Designing a nanobody against a Bacillaceae acylphosphatase

A tyrosine stands out from a helix of our target, an acylphosphatase from Bacillaceae. That helix, a glycine-rich loop, a proline-bearing loop and the end of the chain form the site our nanobody faces. Structures and binding changes alike are computed from predicted interfaces, not measured.

Target sequence: MVKTKLFVHGHVQGVGFRYYAQTKAIHRNIKGFAKNMDNGSVEIVAEGETRQLEAFIDDMKKGSPLAKVKDIEQTECSEEETFSAFDIRY

Starting nanobody: QVQLQESGGGLVQPGGSLRLSCAASGSLSRLLGMGWYRQPPGKQREWVATIYSNGVTDYADSVKGRFAISRDNAKNTVYLQMNDLKPEDTAVYYCNAGEESGISWGQGTQVTVSS

Computed backbone of the complex, before any changes:
Amino acid sequence: MVKTKLFVHGHVQGVGFRYYAQTKAIHRNIKGFAKNMDNGSVEIVAEGETRQLEAFIDDMKKGSPLAKVKDIEQTECSEEETFSAFDIRY
Amino acid sequence: QVQLQESGGGLVQPGGSLRLSCAASGSLSRLLGMGWYRQPPGKQREWVATIYSNGVTDYADSVKGRFAISRDNAKNTVYLQMNDLKPEDTAVYYCNAGEESGISWGQGTQVTVSS
């Protein structure tokens, strides 16, 4: 299990991106959450098997049909929280 | 909060067809998408298909070409047309709906494909 944090930049709020992220997380068996940030980006904390996490990150680069992803920052995740699902946070 | 009601499940022979319905009601803010998931016996819930508010559809590889998702915007209802059904399609099928304010899930409808 690997845990990472992403900040997804672009036209990614109000366009179903967090719903898209949850859909792909369920598909890839990824746990964590997606949250809209005040600066317009979406924060994603993702935990899963390495290959599945890589595929999930590729899904996030494509984005939902209504979104336009310009960039994804990937950082080390300092969250100690363990996850049983992939949640939408508000 | 959106409330979701699935219907249309049942018992069907291999090669048969079913059409599932999911009606959305209640306090609707803005639907961003609706989708179908399924949970086969003894397995985790898996994604099946999604239709977004702009009409774009997406499908899991295992159902692509056999299942079709559609939406009646006037009724806030989505449908899953399932053709050429196989025993591995046996599952409880769940609908969900995504809004900016949250995600809602239905209670599920059983689909059983058996001879």

Numbering runs sequentially along each chain, with no antibody scheme, which makes that target tyrosine Y19. Every edit is in the binder, and each design is built on and compared with the best so far, called the reference.

1. Take N96P+S101L, both in CDR3. N96 hydrogen-bonds to target Y19 and rests against it, while S101 only grazes target Y90. Might this design be expected to bind more poorly? Yes, far poorer binding is expected. The model cannot place the binder with confidence, so there are no new contacts to read. Proline lacks asparagine's side-chain amide and constrains the backbone, which may be the trouble, but we cannot separate the two edits.

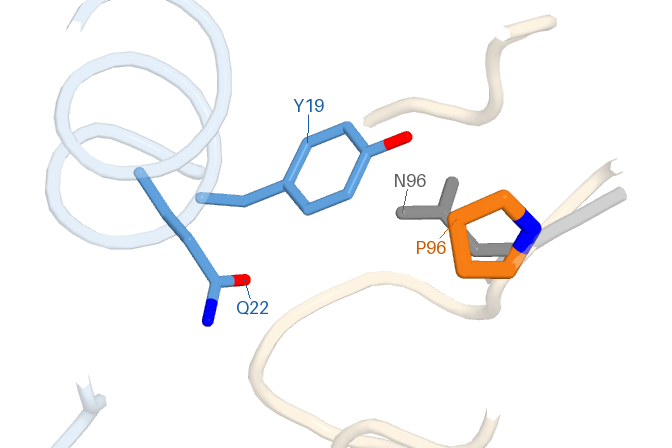
N96P beside target Y19 and Q22, with the old side chain in gray, the new one in orange and target residues in blue. The close-ups each come from a single predicted structure, whose polar contacts are dashed; some don't hold up in repeat predictions, and the text doesn't count them.

2. In CDR2, N54 lies against target L66. Is N54E good or bad for predicted binding? Neither, and the starting design remains the reference. E54 lies against the same leucine, which suggests that this contact tolerates a longer, charged side chain without drawing anything extra from it.

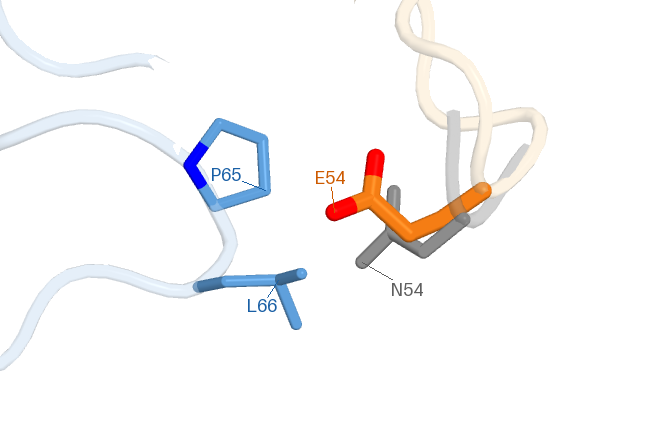
N54E beside target P65 and L66.

3. S101V puts a branched, nonpolar side chain where serine brushes target Y90. Can you say whether the binder should attach better than before? No, it should attach about as before, so serine stays. V101 hydrogen-bonds to Y90 through its backbone, but the added bond brings no evident benefit.

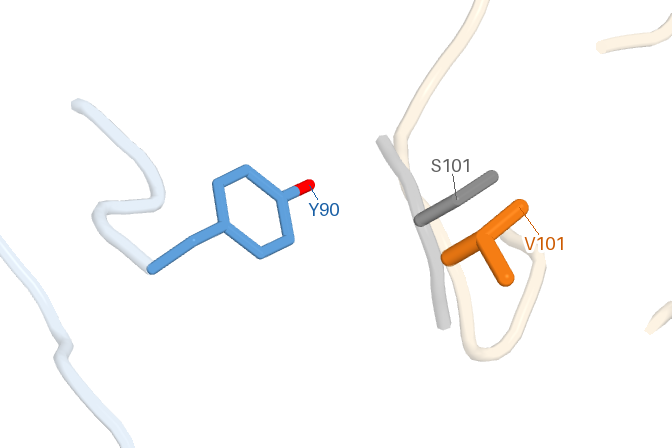
S101V beside target Y90.

4. V56Y+I103F introduces two aromatic rings. V56, in CDR2, touches target P65, and I103, in CDR3, nestles against target Y19, Q22 and I88. What happens to binding? It is predicted to fall sharply, and neither edit is kept. No reliable arrangement of the complex emerges. Either ring may be too bulky for the space its predecessor fills.

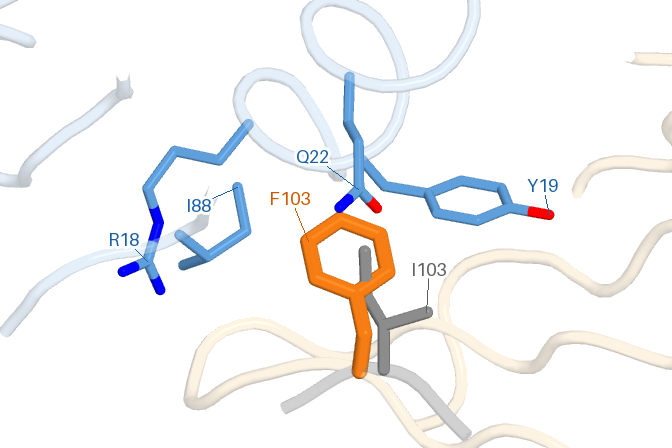
I103F among target R18, Y19, Q22 and I88.

5. I103V trims a carbon from that same isoleucine, which meets target Y19, Q22 and I88. Would this be a gain or a loss for binding? A predicted gain, and this design becomes the reference. V103 retains only the contact with Y19, so the contacts alone do not explain the improvement. Perhaps a smaller side chain lets CDR3 settle more comfortably, a reading consistent with the poor result for the pair containing phenylalanine.

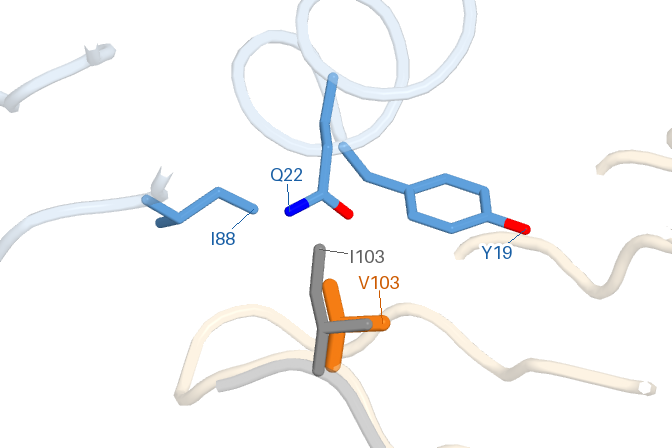
I103V beside target Y19, Q22 and I88.

6. Now turn to CDR1, where L32 rests on target G16. Does L32W gain or lose affinity? It gains predicted affinity, and the edit joins I103V in the reference. W32 spreads across target G14, V15 and G16, although binder E100 loses its backbone hydrogen bond to target R18. Glycines leave a loop's backbone accessible, and a flat ring probably covers that surface better than leucine can.

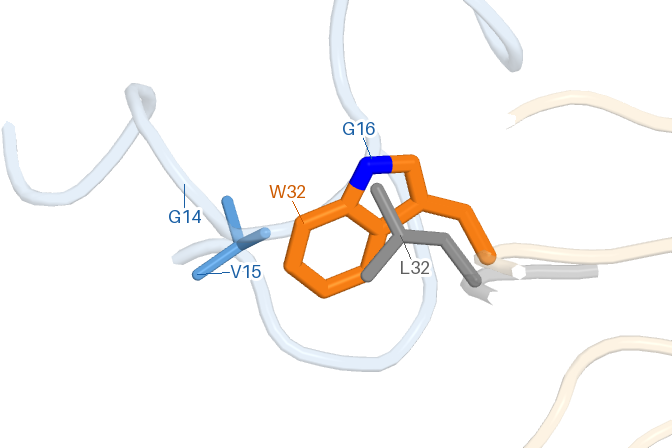
L32W beside target G14, V15 and G16.

7. D58, in CDR2, forms a salt bridge with target K24. Is D58Y good or bad for binding? Bad, according to the prediction, so aspartate stays. Y58 leans against target P65, and the bridge is gone. The likely lesson is that this nonpolar contact does not repay the loss of a negative charge beside the lysine.

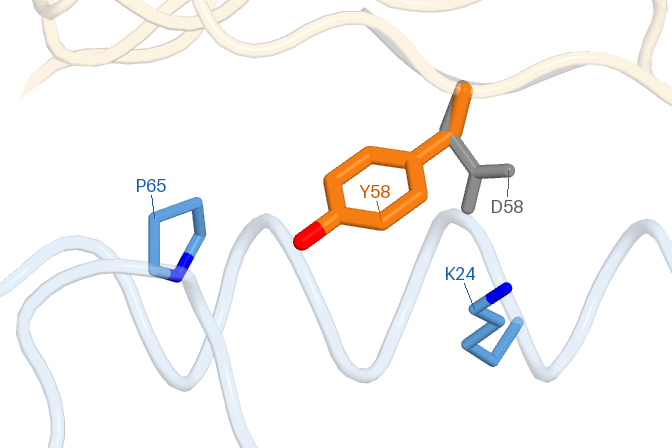
D58Y beside target K24 and P65.

8. Consider Y52I+S101L. The ring of Y52, in CDR2, contacts target Y19 and P65, while S101 skims target Y90. Would you say the binder attaches better after these edits? No, it is predicted to attach far less well, and both are dropped. The binder sits differently, with I52 against target T23, I26 and H27, and L101 just reaching target L66. Losing the ring may remove a support for the original orientation, though S101L could also contribute.

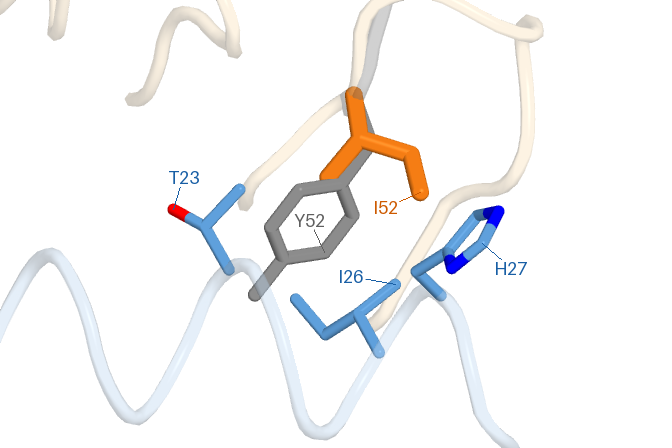
Y52I with target T23, I26 and H27, shown with the two binders superimposed.

9. G33D adds an acidic side chain in CDR1, where glycine has only a glancing contact with target Y19. What happens to binding here? It goes down in the model, so we keep glycine. D33 presses against Y19, binder Y52 trades Y19 for target Y20, and binder E100 regains its backbone hydrogen bond to target R18. Aspartate plausibly crowds the space around Y19 and places a charge where water has trouble reaching it.

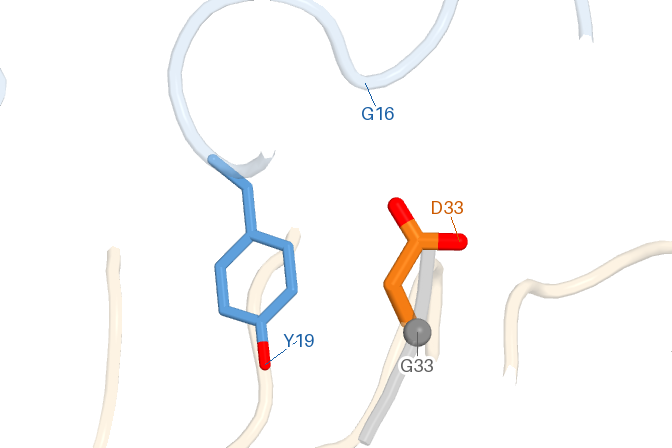
G33D beside target G16 and Y19.

10. A97T+G98S enlarges two neighboring CDR3 residues, each of which scarcely touches target Y19. Would that be a gain or a loss for binding? A large predicted loss, and the reference stands. T97 still only grazes Y19, while S98 now sits against it. The loop may need small residues here, or a backbone shape that glycine adopts easily, but neither edit can be singled out.

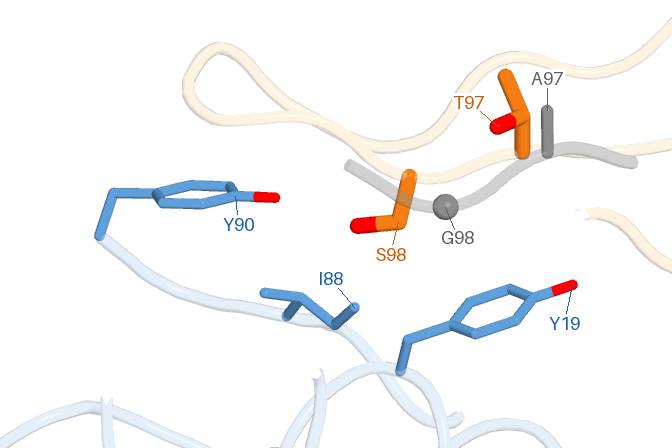
A97T+G98S near target Y19, I88 and Y90.

11. Next comes W32F+N54E. W32 covers target G14, V15 and G16, and N54 by now only brushes target P65 and L66. Does this design gain or lose affinity? It gains computed affinity, and both edits enter the reference. F32 covers the same loop residues, and E54 settles against P65. A smaller ring apparently suffices for this surface. N54E alone makes little difference in design 2, but that is a different background, so the credit belongs to the pair.

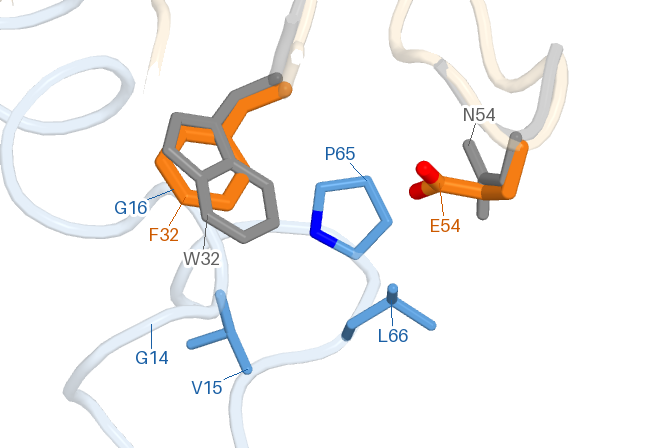
W32F+N54E with target G14, V15, G16, P65 and L66.

12. N96S shortens the CDR3 residue that both hydrogen-bonds to target Y19 and lies against it. Might we expect poorer binding? Yes, much poorer binding is expected, and asparagine stays. S96 still hydrogen-bonds to Y19, but the packing disappears, as does the bond from the backbone of binder G35 to that tyrosine. Asparagine probably holds Y19 in a position that suits both binder residues, which a shorter polar group cannot manage.

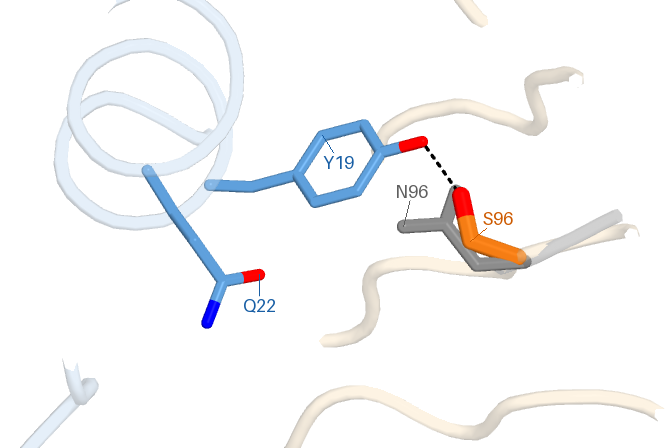
N96S beside target Y19 and Q22.

13. N96F offers a large ring in place of the asparagine that bonds to and touches target Y19. Good or bad for binding? Very bad, the model predicts, and the edit is set aside. The binder's placement is too uncertain to yield contacts. Phenylalanine's side chain cannot supply the hydrogen bond and may not fit. Together with serine's result, this suggests that both size and polarity matter here.

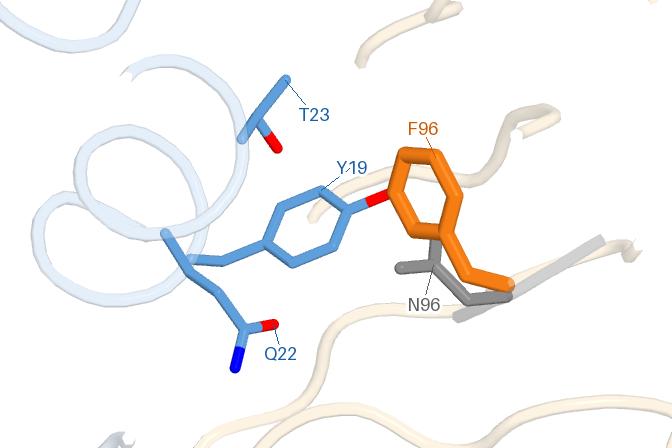
N96F with target Y19, Q22 and T23, shown with the two binders superimposed.

14. In the current reference, S101 and G102 of CDR3 both make only faint contact with target Y90. Can you say whether the binder attaches better after S101K+G102T? No, it is predicted to attach about as before, and the reference is unchanged. Both new residues bond to Y90 through their backbones, and K101 also lies against it. Binder E100 gains a salt bridge and a backbone hydrogen bond with target R18, and binder V103 regains contact with target Y19, while binder R30 loses its bond to target G14. The contacts do not explain why so much addition yields so little.

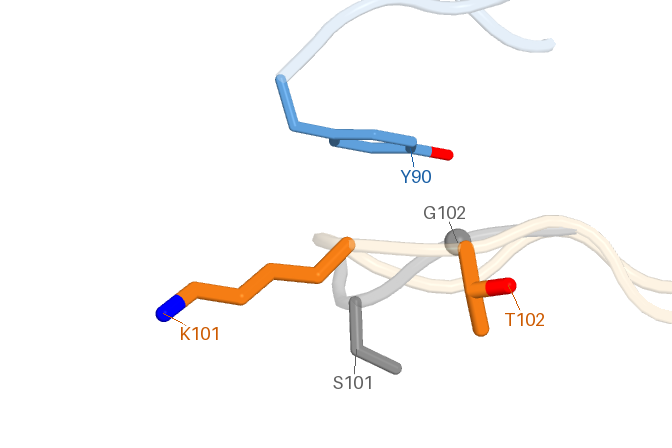
S101K+G102T beside target Y90.

15. R30G removes the CDR1 side chain that hydrogen-bonds to the backbone of target G14. What happens to binding? It is predicted to stay put, so the reference keeps arginine. G30 has no lasting contact with the target, while binder E100 gains a salt bridge to target R18 and binder V103 meets target Y19. Either these changes compensate, or the arginine's bond is worth little to begin with.

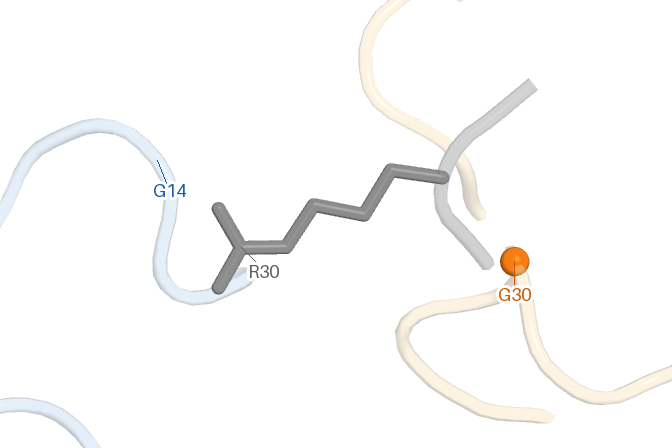
R30G beside target G14.

16. D58Y+G98F replaces the aspartate paired with target K24 and the glycine that grazes target Y19. Would this be a gain or a loss for binding? A large predicted loss, so neither edit is carried forward. The model finds no trustworthy placement for the binder. D58Y is already unfavorable alone in design 7, and a ring at position 98 may add crowding near Y19, though that edit is never tested by itself.

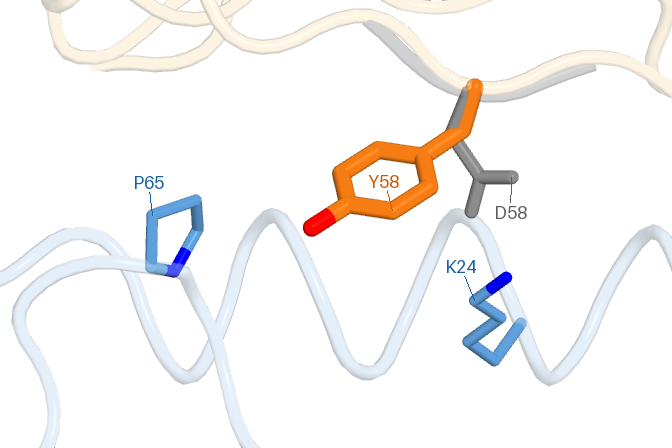
D58Y with target K24 and P65, shown with the two binders superimposed.

The best overall is design 11, which differs from the start by L32F+N54E+I103V. It is predicted to bind far better than the starting nanobody, and its interface is modelled with confidence.

Final nanobody: QVQLQESGGGLVQPGGSLRLSCAASGSLSRLFGMGWYRQPPGKQREWVATIYSEGVTDYADSVKGRFAISRDNAKNTVYLQMNDLKPEDTAVYYCNAGEESGVSWGQGTQVTVSS

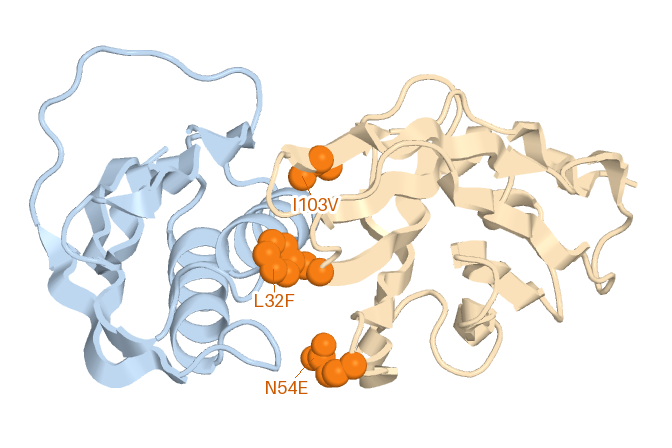
The whole final complex, with the target in pale blue, the binder in pale orange and the side chains that differ from the start as orange spheres.

So what does this target want from a binder? Above all, the predictions favor a close, precise fit around target Y19. The binder supplies asparagine at 96 for hydrogen bonding and packing, the backbone of G35 for a further bond, and probably an aromatic ring at 52. Nearby, they favor modest side chains: glycine at 33, valine over isoleucine at 103 and, on the evidence of paired edits only, alanine and glycine at 97 and 98.

Farther out, they favor an aromatic ring at binder position 32, lying over target G14 to G16, and an acidic residue at 58, facing target K24. The binder's framework residues Y37, W47 and W105 cover target T23, I26 and H27, though no edit tests them. Binder E54 and V56 meet target P65, and positions 30, 54, 101 and 102 tolerate at least some change.

The things to avoid, on these predictions, are added bulk or charge close to Y19, replacement of N96, and loss of the salt bridge to K24. A new contact is not sufficient reason to keep an edit, because how well the residues fit appears to matter more than how many of them touch.